The target is a periplasmic binding protein from Porphyromonas sp. CAG:1061: MFAEILDQREKGIAGFQQIVHNYQEALAIAANVPEEERPRVMLNTPFNDVWVLPAKQSVTASLIRDAGAIPETGEKEAGDVSHIGMEEALEKLSKADYWIGLGMATSYKELPEVLRTHAKEIRPIQLDHLYNNNAIISEAGGTAYYQEGIVRPDLILKDLIEIFHPELQEHTLYFYRHIAVE

The starting binder is a nanobody: QVQLVESGGGVVQPGRSLRLSCAASGSNFTIIQQGWYRQAPGKQRELVASIIVYPGTTNYADSVKGRFTISRDNSKNTMYLQMNSLKPEDTAVYYCYARVLVLLPNGWILRQDYWGQGTQVTVSS

The predicted pose of the binder on its target:
């Protein structure tokens, strides 16, 4: 037991250094994106007409910033998420360039119908800029994003750079998929 | 898990220099980017300077360009801000921040941000 734990720690440390290196290379690609070229990114979908926005220092918000984009967040720096209503969420969506983190949706028609009826007001829908982090789903229904992704932030970052700035790298999306507007 | 401690603030006359330091401590982390923000009374926090650890690229706010220099001593995990030709409008609380990757005991690798508690810089007669 303890010998196995120590052995896994050594492997984790060795893998960590490679993952850090990969992350740093990707970050260097996106770090020079000018402020005016950083797209705005709306997150999540509503549950019972309430939207959850991440804190400013959340893992997801930090990854989006590292990818050369501007995440829509709540006002809190860290800790609990913020809750906003439909009117505020639609205002943010009217100005966003991308919409990601679409829950269980694998297609446009699986988005909540109330949102699809507002399609003309939702800028990411008009731009066909919808992506979800469920490109790989196991038979049990789990996503690789929430399993492999928690040890591969480098690969998440490369996905996000490809989504937001496809001209900067040649990368095939791994965790994310495009949700084509139809 | 990661602590950032600023030092080197103080009261100085216009035209003088100060050097701020930010020491990082903790276990199983790597800083990927670091920098300085400042906040004057009644104003929003603004970026002053940043450095991407690899490959070492620096960035500066226009208001400090040519006067301030950010650097790192990677062996001490310590960042510096050399502030020359200080002006009254540089008066603010200066915050160190770090963007890190943290390896947790369970093998999770988290992208996290950390902030120091700030150090006061006052430039006045």
């Amino acid at each position: 037991m303890f010998a196995e734990i120590l052995d896994q720690r050594e492997k984790g440390i060795a893998g960590f250094q490679q993952i850090v290196h990969n992350y740093q290379e990707a970050l260097a690609i996106a770090a020079n994106v000018p402020e005016e070229e950083r797209p705005r990114v709306m997150l999540n979908t509503p549950f019972n007409d309430v939207w959850v926005l991440p804190a400013k220092q959340s893992v997801t918000a930090s990854l989006i910033r590292d990818a050369g984009a501007i995440p829509e967040t709540g006002e809190k720096e860290a800790g609990d998420v913020s809750h906003i209503g439909m009117e505020e969420a639609l205002e943010k969506l009217s100005k966003a360039d991308y919409w990601i983190g679409l829950g269980m949706a694998t297609s446009y028609k699986e988005l909540p119908e109330v949102l699809r009826t507002h399609a003309k007001e939702i800028r990411p829908i008009q731009l066909d800029h919808l992506y979800n982090n469920n490109a790989i789903i196991s038979e049990a229904g789990g996503t690789a994003y929430y399993q492999e992704g928690i040890v591969r932030p480098d690969l998440i970052l490369k996905d996000l750079i490809e989504i937001f700035h496809p001209e900067l790298q040649e990368h095939t999306l791994y965790f994310y998929r495009h949700i084509a507007v139809e | 898990q990661v602590q950032l401690v600023e030092s080197g603030g103080g009261v100085v006359q216009p035209g003088r220099s100060l050097r701020l330091s930010c020491a990082a401590s903790g276990s199983n982390f790597t800083i990927i980017q670091q920098g300085w923000y400042r906040q004057a009374p009644g104003k929003q926090r603004e970026l002053v300077a940043s450095i991407i650890v690899y490959p070492g690229t620096t960035n500066y706010a226009d208001s400090v360009k040519g006067r301030f220099t950010i650097s790192r001593d990677n062996s001490k995990n310590t960042m510096y801000l050399q502030m020359n030709s200080l002006k009254p409008e540089d008066t603010a609380v200066y915050y160190c921040y770090a963007r890190v990757l943290v390896l947790l005991p369970n093998g999770w690798i988290l992208r996290q941000d950390y902030w120091g508690q700030g150090t006061q810089v006052t430039v006045s007669s």

The site is largely helical. Target F16, I19, V20, Y23, I150, V151 and P153 form a hydrophobic surface that meets CDR3, with S62 and D66 alongside, while target Q24, E25 and L27 face CDR1 and CDR2. All structures and outcomes here are model predictions, and experiments might show something different. Numbering is sequential along each chain and follows no antibody scheme. Every substitution is in the binder, and each candidate is compared with its parent, the best design so far.

The first candidate combines Q33M, I52V and R111E. Q33 has no steady contact, I52 grazes target L27 and A31, and R111 lies against target S62 and forms a salt bridge with D66. The combination is predicted to be severely damaging, and no reliable complex emerges. Repulsion between the new glutamate and target D66 is a plausible cause, though the other substitutions may contribute.

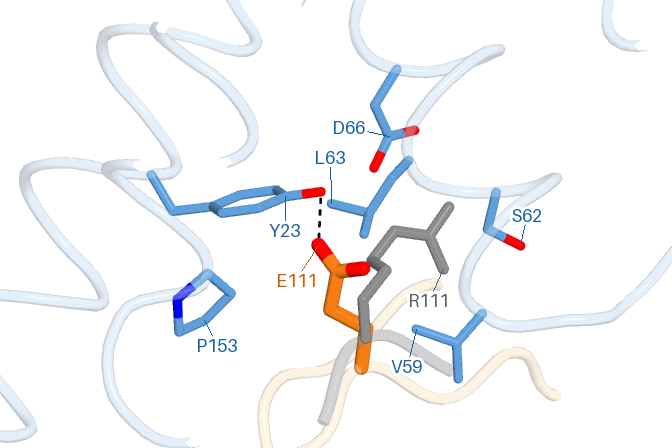
R111E is shown with the old side chain in gray, the new one in orange and target residues, including S62 and D66, in blue. In every panel, a dashed line is a polar contact in that particular model; some don't hold up in repeat predictions, and the text doesn't count them.

Y54N replaces a CDR2 tyrosine that rests against target Q24 and E25. This candidate is predicted to bind more weakly. Asparagine only brushes target H21 and Q24, and although binder I52 gains contact with target L27, the smaller side chain probably covers the helix less well.

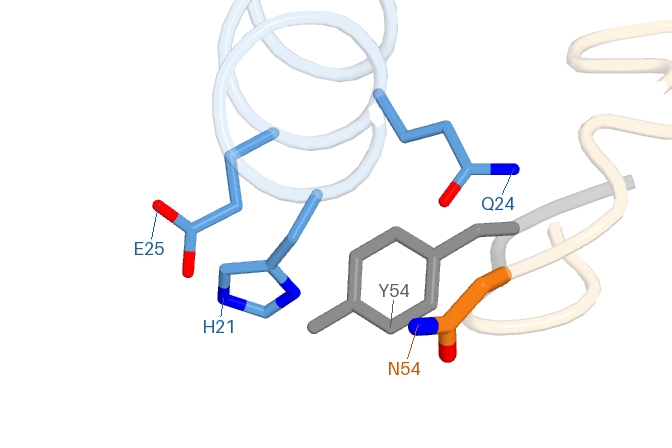
Y54N is shown beside target H21, Q24 and E25.

Y54H, L101V and R111T alter that tyrosine, the arginine paired with target D66, and a CDR3 leucine seated among target F16, V20, Y23 and P153. Weaker binding is predicted. Histidine keeps target Q24 but loses E25, valine loses target P153, and threonine meets target Y23 with no salt bridge. Any of these losses could matter.

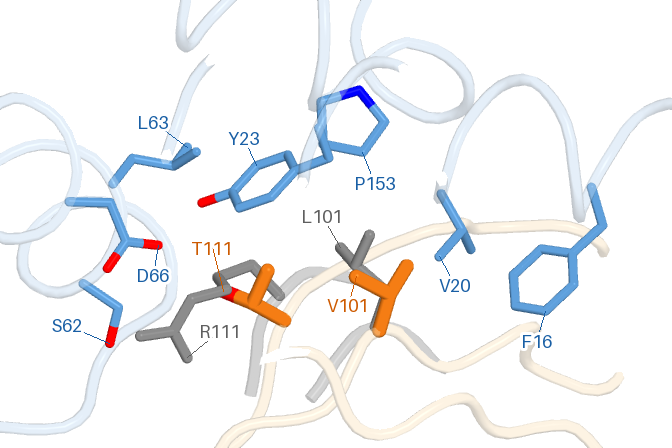
L101V and R111T are shown with target F16, Y23, D66 and P153.

The next candidate carries Q33E, T57S and L103Y. Of the old residues, only L103 in CDR3 makes steady contact, with target I13 and F16. The set is predicted to be highly damaging, leaving no dependable binding geometry. Tyrosine may fit poorly where leucine sat, but its effect cannot be separated from the others.

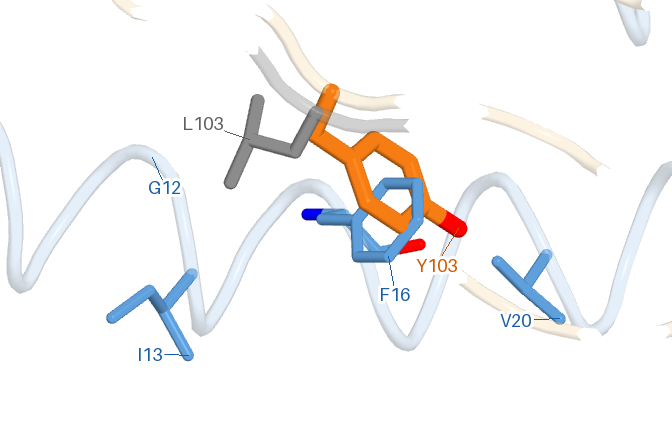
L103Y is overlaid on the parent's pose near target I13 and F16.

Y54T, P55N and L101I change the tyrosine on target Q24 and E25, a proline that skims target A28, and the leucine on the hydrophobic surface. The candidate is predicted to bind more weakly. T54 retains only target Q24, N55 has no steady partner, and I101 misses target P153. Isoleucine branches nearer the backbone than leucine, as valine does, so shape may matter at 101 as well as hydrophobicity.

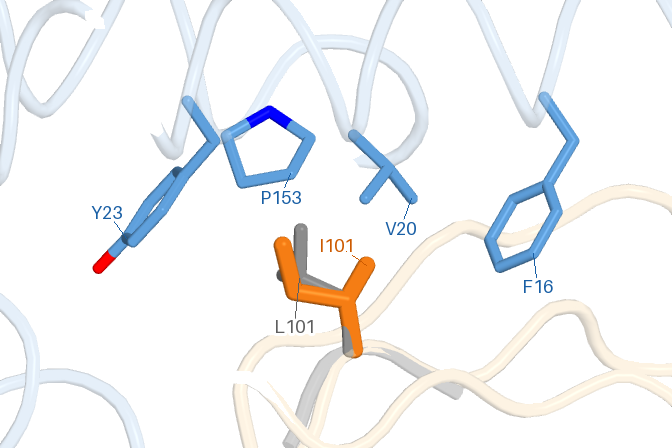
L101I is shown among target F16, V20, Y23 and P153.

F29P, L101E and V102E replace the same leucine and two residues at the fringe of target F16. Binding is predicted to be far weaker, and the nanobody cannot be placed with confidence. Burying a carboxylate at 101 would be costly, although the proline and the second acid may also do harm.

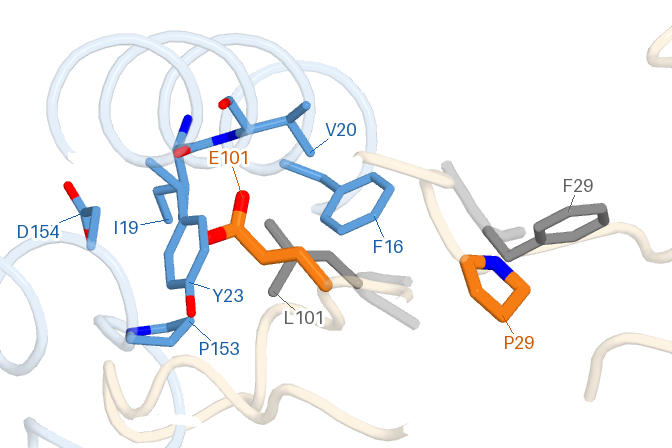
L101E and F29P are overlaid on the parent's pose near target F16, V20, Y23 and P153.

I31L, W108G and R111L come next. I31 grazes target Q24, W108 lies on target I150, and R111 pairs with target D66. Together they are predicted to be advantageous, and this candidate becomes the parent. All three new residues touch the target only lightly. Elsewhere, binder T30, Q33 and I52 gain contact with target F16, L27 and Q24, respectively, while binder I32 loses target L27 and binder L101 loses target P153. The loops may have resettled, but the contacts do not clearly explain the gain.

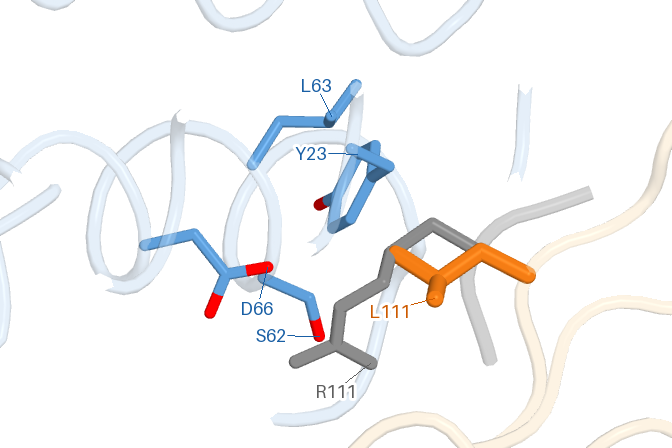
R111L is shown with target Y23, S62, L63 and D66.

I52L, N59L and G108W are made on this parent, where I52 contacts target Q24, L27 and A28, N59 brushes target A31 and N32, and G108 skims target I150 and V151. The result is predicted to bind much more weakly. Tryptophan regains target I150, but L52 keeps only target L27, L59 has no steady contact, and binder Y54 loses target H21 and a backbone hydrogen bond to Q24. A loosened CDR2 may outweigh the contacts gained in CDR3.

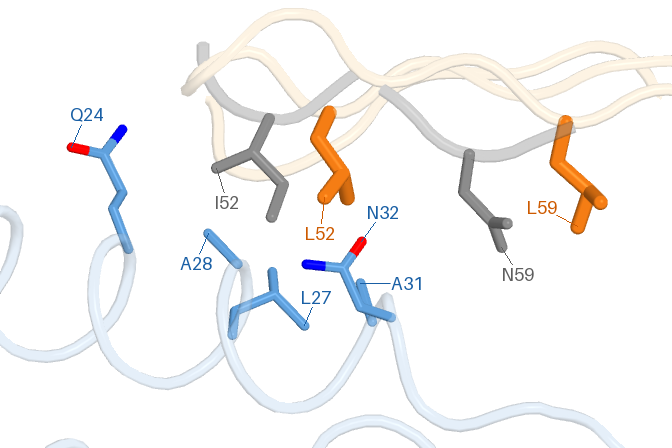
I52L and N59L are shown along target Q24, L27, A28, A31 and N32.

G108D alone replaces the glycine near target I150 and V151. It is predicted to be tolerated, with no clear change, so the parent stays. Aspartate rests on target I150, and binder L111 gains target Y23 and L63. Acceptance of a charge suggests that position 108 is partly exposed to solvent.

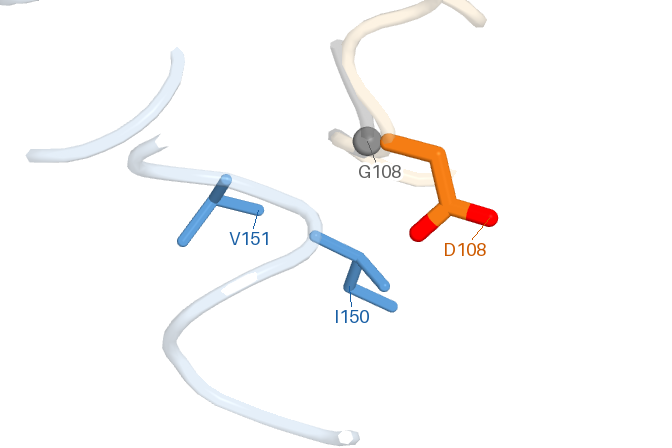
G108D is shown beside target I150 and V151.

R99K exchanges one basic residue for another at a CDR3 position that forms a salt bridge with target D66. This candidate is predicted to bind more tightly and becomes the parent. Lysine keeps the bridge, lies against target D66 and adds a hydrogen bond to target S62. Binder L111 also settles against target Y23 and L63. The compact amino group probably suits this polar spot better than arginine's broad guanidinium.

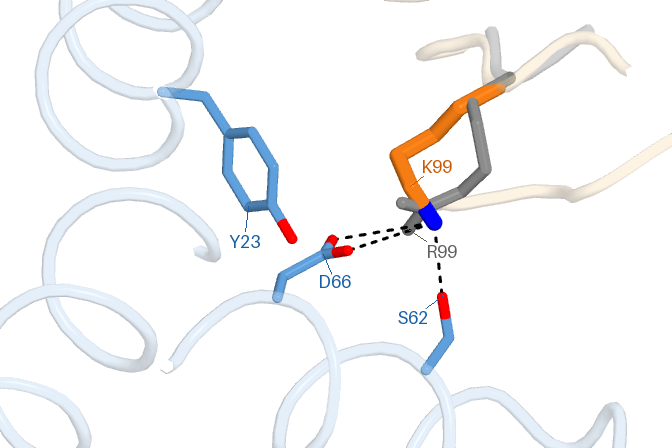
R99K is shown with target Y23, S62 and D66.

Y54K replaces the tyrosine, which now leans on target H21. Predicted binding is essentially unchanged, and the substitution is not kept. Lysine merely grazes target Q24, so a ring is not indispensable in this parent. The contacts do not explain why lysine is tolerated when asparagine, in an earlier parent, is not.

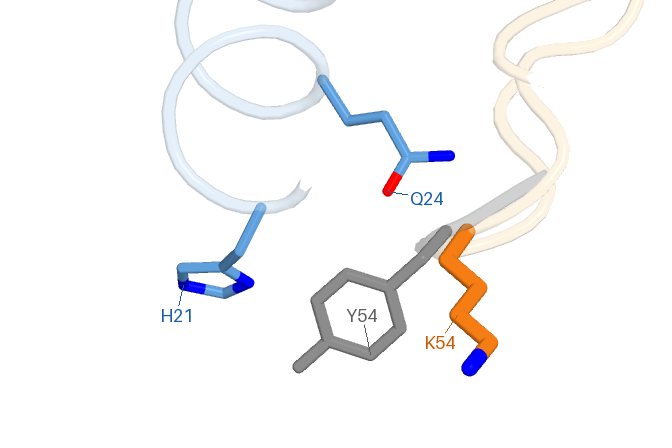
Y54K is shown near target H21 and Q24.

T30G, I52L and L111R span all three loops. T30 contacts target F16 and V20, I52 contacts target Q24, L27 and A28, and L111 contacts target Y23 and L63. The combination is predicted to be advantageous and is carried forward. G30 makes only light contact, L52 covers target L27 and A28, and R111 lies against target Y23 and S62 while restoring its bridge to D66. The backbone hydrogen bond to target Q24 passes from binder I32 to L31. The second salt bridge or a more flexible CDR1 may help, but neither is tested alone.

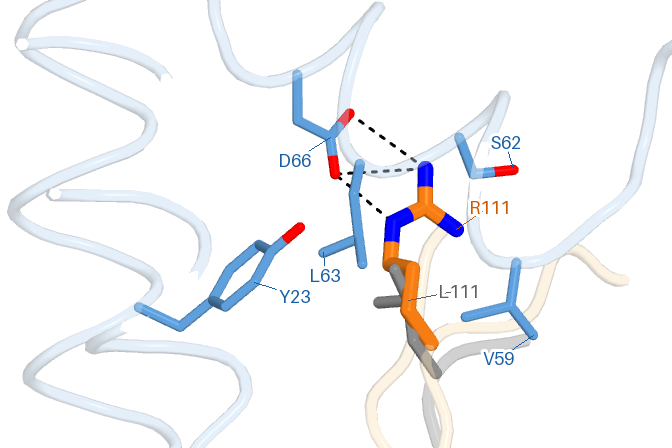
L111R is shown with target Y23, S62, L63 and D66.

L31I, I32V and G108F follow. The L31 backbone bonds to target Q24, I32 sits against target Y23, Q24 and L27, and G108 lies near target I150 and V151. The set is predicted to be tolerated without benefit, leaving the parent in place. Both CDR1 positions keep their contacts, presumably because the exchanges are conservative and one interaction uses the backbone. Phenylalanine adds contact with target I150 to no evident net effect.

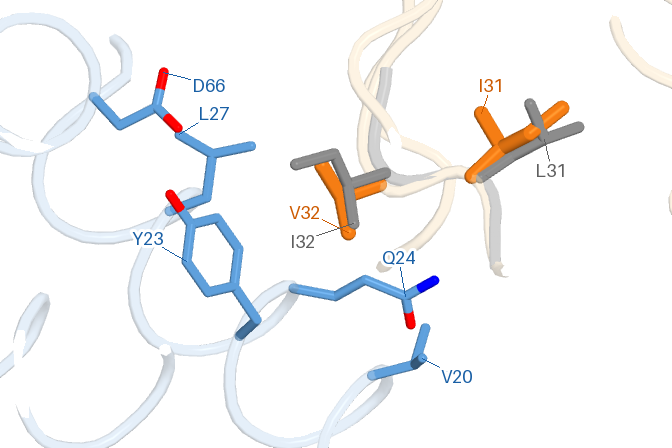
I32V and L31I are shown with target Y23, Q24 and L27.

G30V, L101D and R111G alter the glycine near target F16 and V20, the leucine on the hydrophobic surface, and the arginine bridging to target D66. They are predicted to be severely damaging, and no credible complex is found. A charge among nonpolar residues and a lost salt bridge are both likely liabilities.

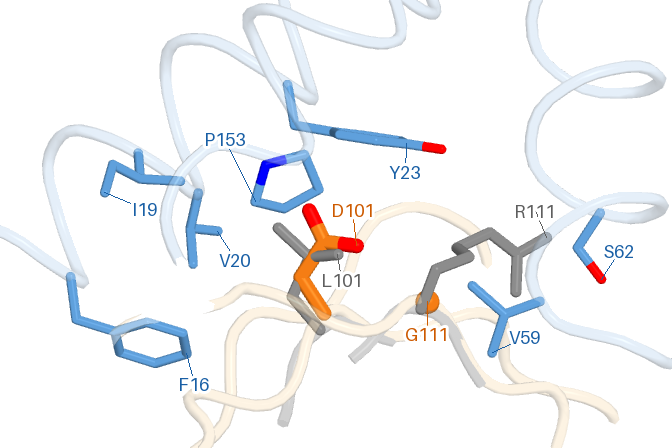
L101D and R111G are overlaid on the parent's pose near target F16, Y23, S62 and P153.

Another candidate joins N28I, I32V and R111Y. N28 brushes target F16, I32 meets target Y23, Q24 and L27, and R111 engages target Y23, S62 and D66. Much weaker binding is predicted. I28 has no steady contact, V32 loses target L27, and binder Y54 loses target E25. Y111 lies on target Y23, V59 and S62 but offers D66 only a hydrogen bond. Since an earlier parent accommodates leucine here, the ring's bulk may matter beyond the lost charge, and N28I may share the blame.

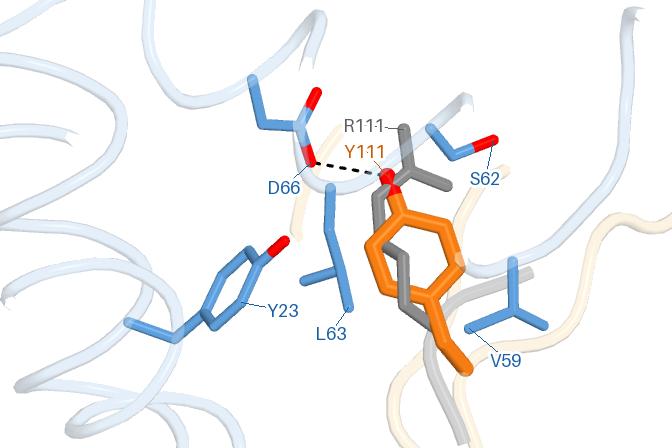
R111Y is shown with target Y23, V59, S62 and D66.

L31I, Q33E and I109V change the residue whose backbone bonds to target Q24, a glutamine grazing target L27, and an isoleucine that nestles among target F16, I19, V151 and P153 while bonding backbone to backbone with I150. The substitutions are predicted to be tolerated, with no net gain, and are not kept. All these contacts persist, so valine appears large enough at 109. Tolerance of Q33E points toward L103Y or T57S in the earlier candidate containing all three, although the parents differ.

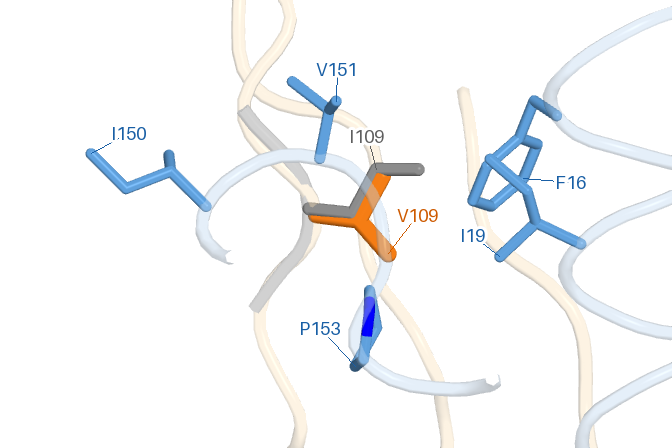
I109V is shown among target F16, I19, I150, V151 and P153.

The best design carries T30G, I31L, I52L, R99K and W108G, with R111 restored, and is predicted to bind much more tightly than the starting nanobody: QVQLVESGGGVVQPGRSLRLSCAASGSNFGLIQQGWYRQAPGKQRELVASILVYPGTTNYADSVKGRFTISRDNSKNTMYLQMNSLKPEDTAVYYCYAKVLVLLPNGGILRQDYWGQGTQVTVSS

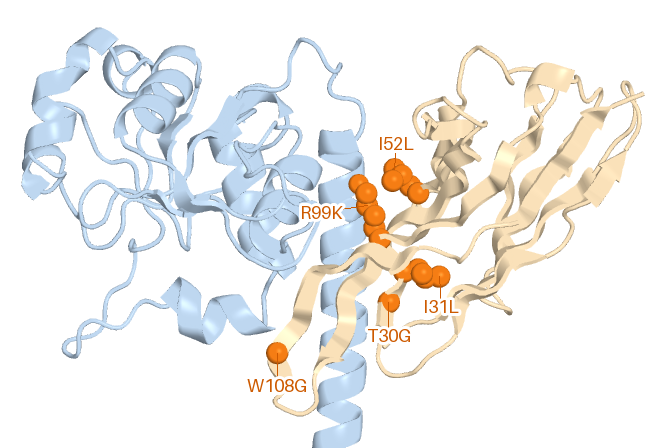
The final complex is shown with the target in pale blue, the binder in pale orange and the side chains that differ from the start as orange spheres.

Against this target, the predictions favor aliphatic CDR3 side chains on the hydrophobic surface around F16: leucine at binder 101 and 103, and isoleucine or valine at 109, whose backbone bonds to target I150. Beside target D66 they favor positive charge, with lysine at binder 99, the only gain traced to a single substitution, and arginine at 111, although leucine is workable there. Along target Q24 to A28, they favor aliphatic residues at binder 32 and 52, a CDR1 backbone hydrogen bond to target Q24, and tyrosine or lysine over asparagine at binder 54. Binder position 108 accepts varied side chains. The changes to avoid, judged from combined substitutions, are acids or β-branched residues at binder 101, glutamate, glycine, threonine or tyrosine at 111, and possibly tyrosine at 103.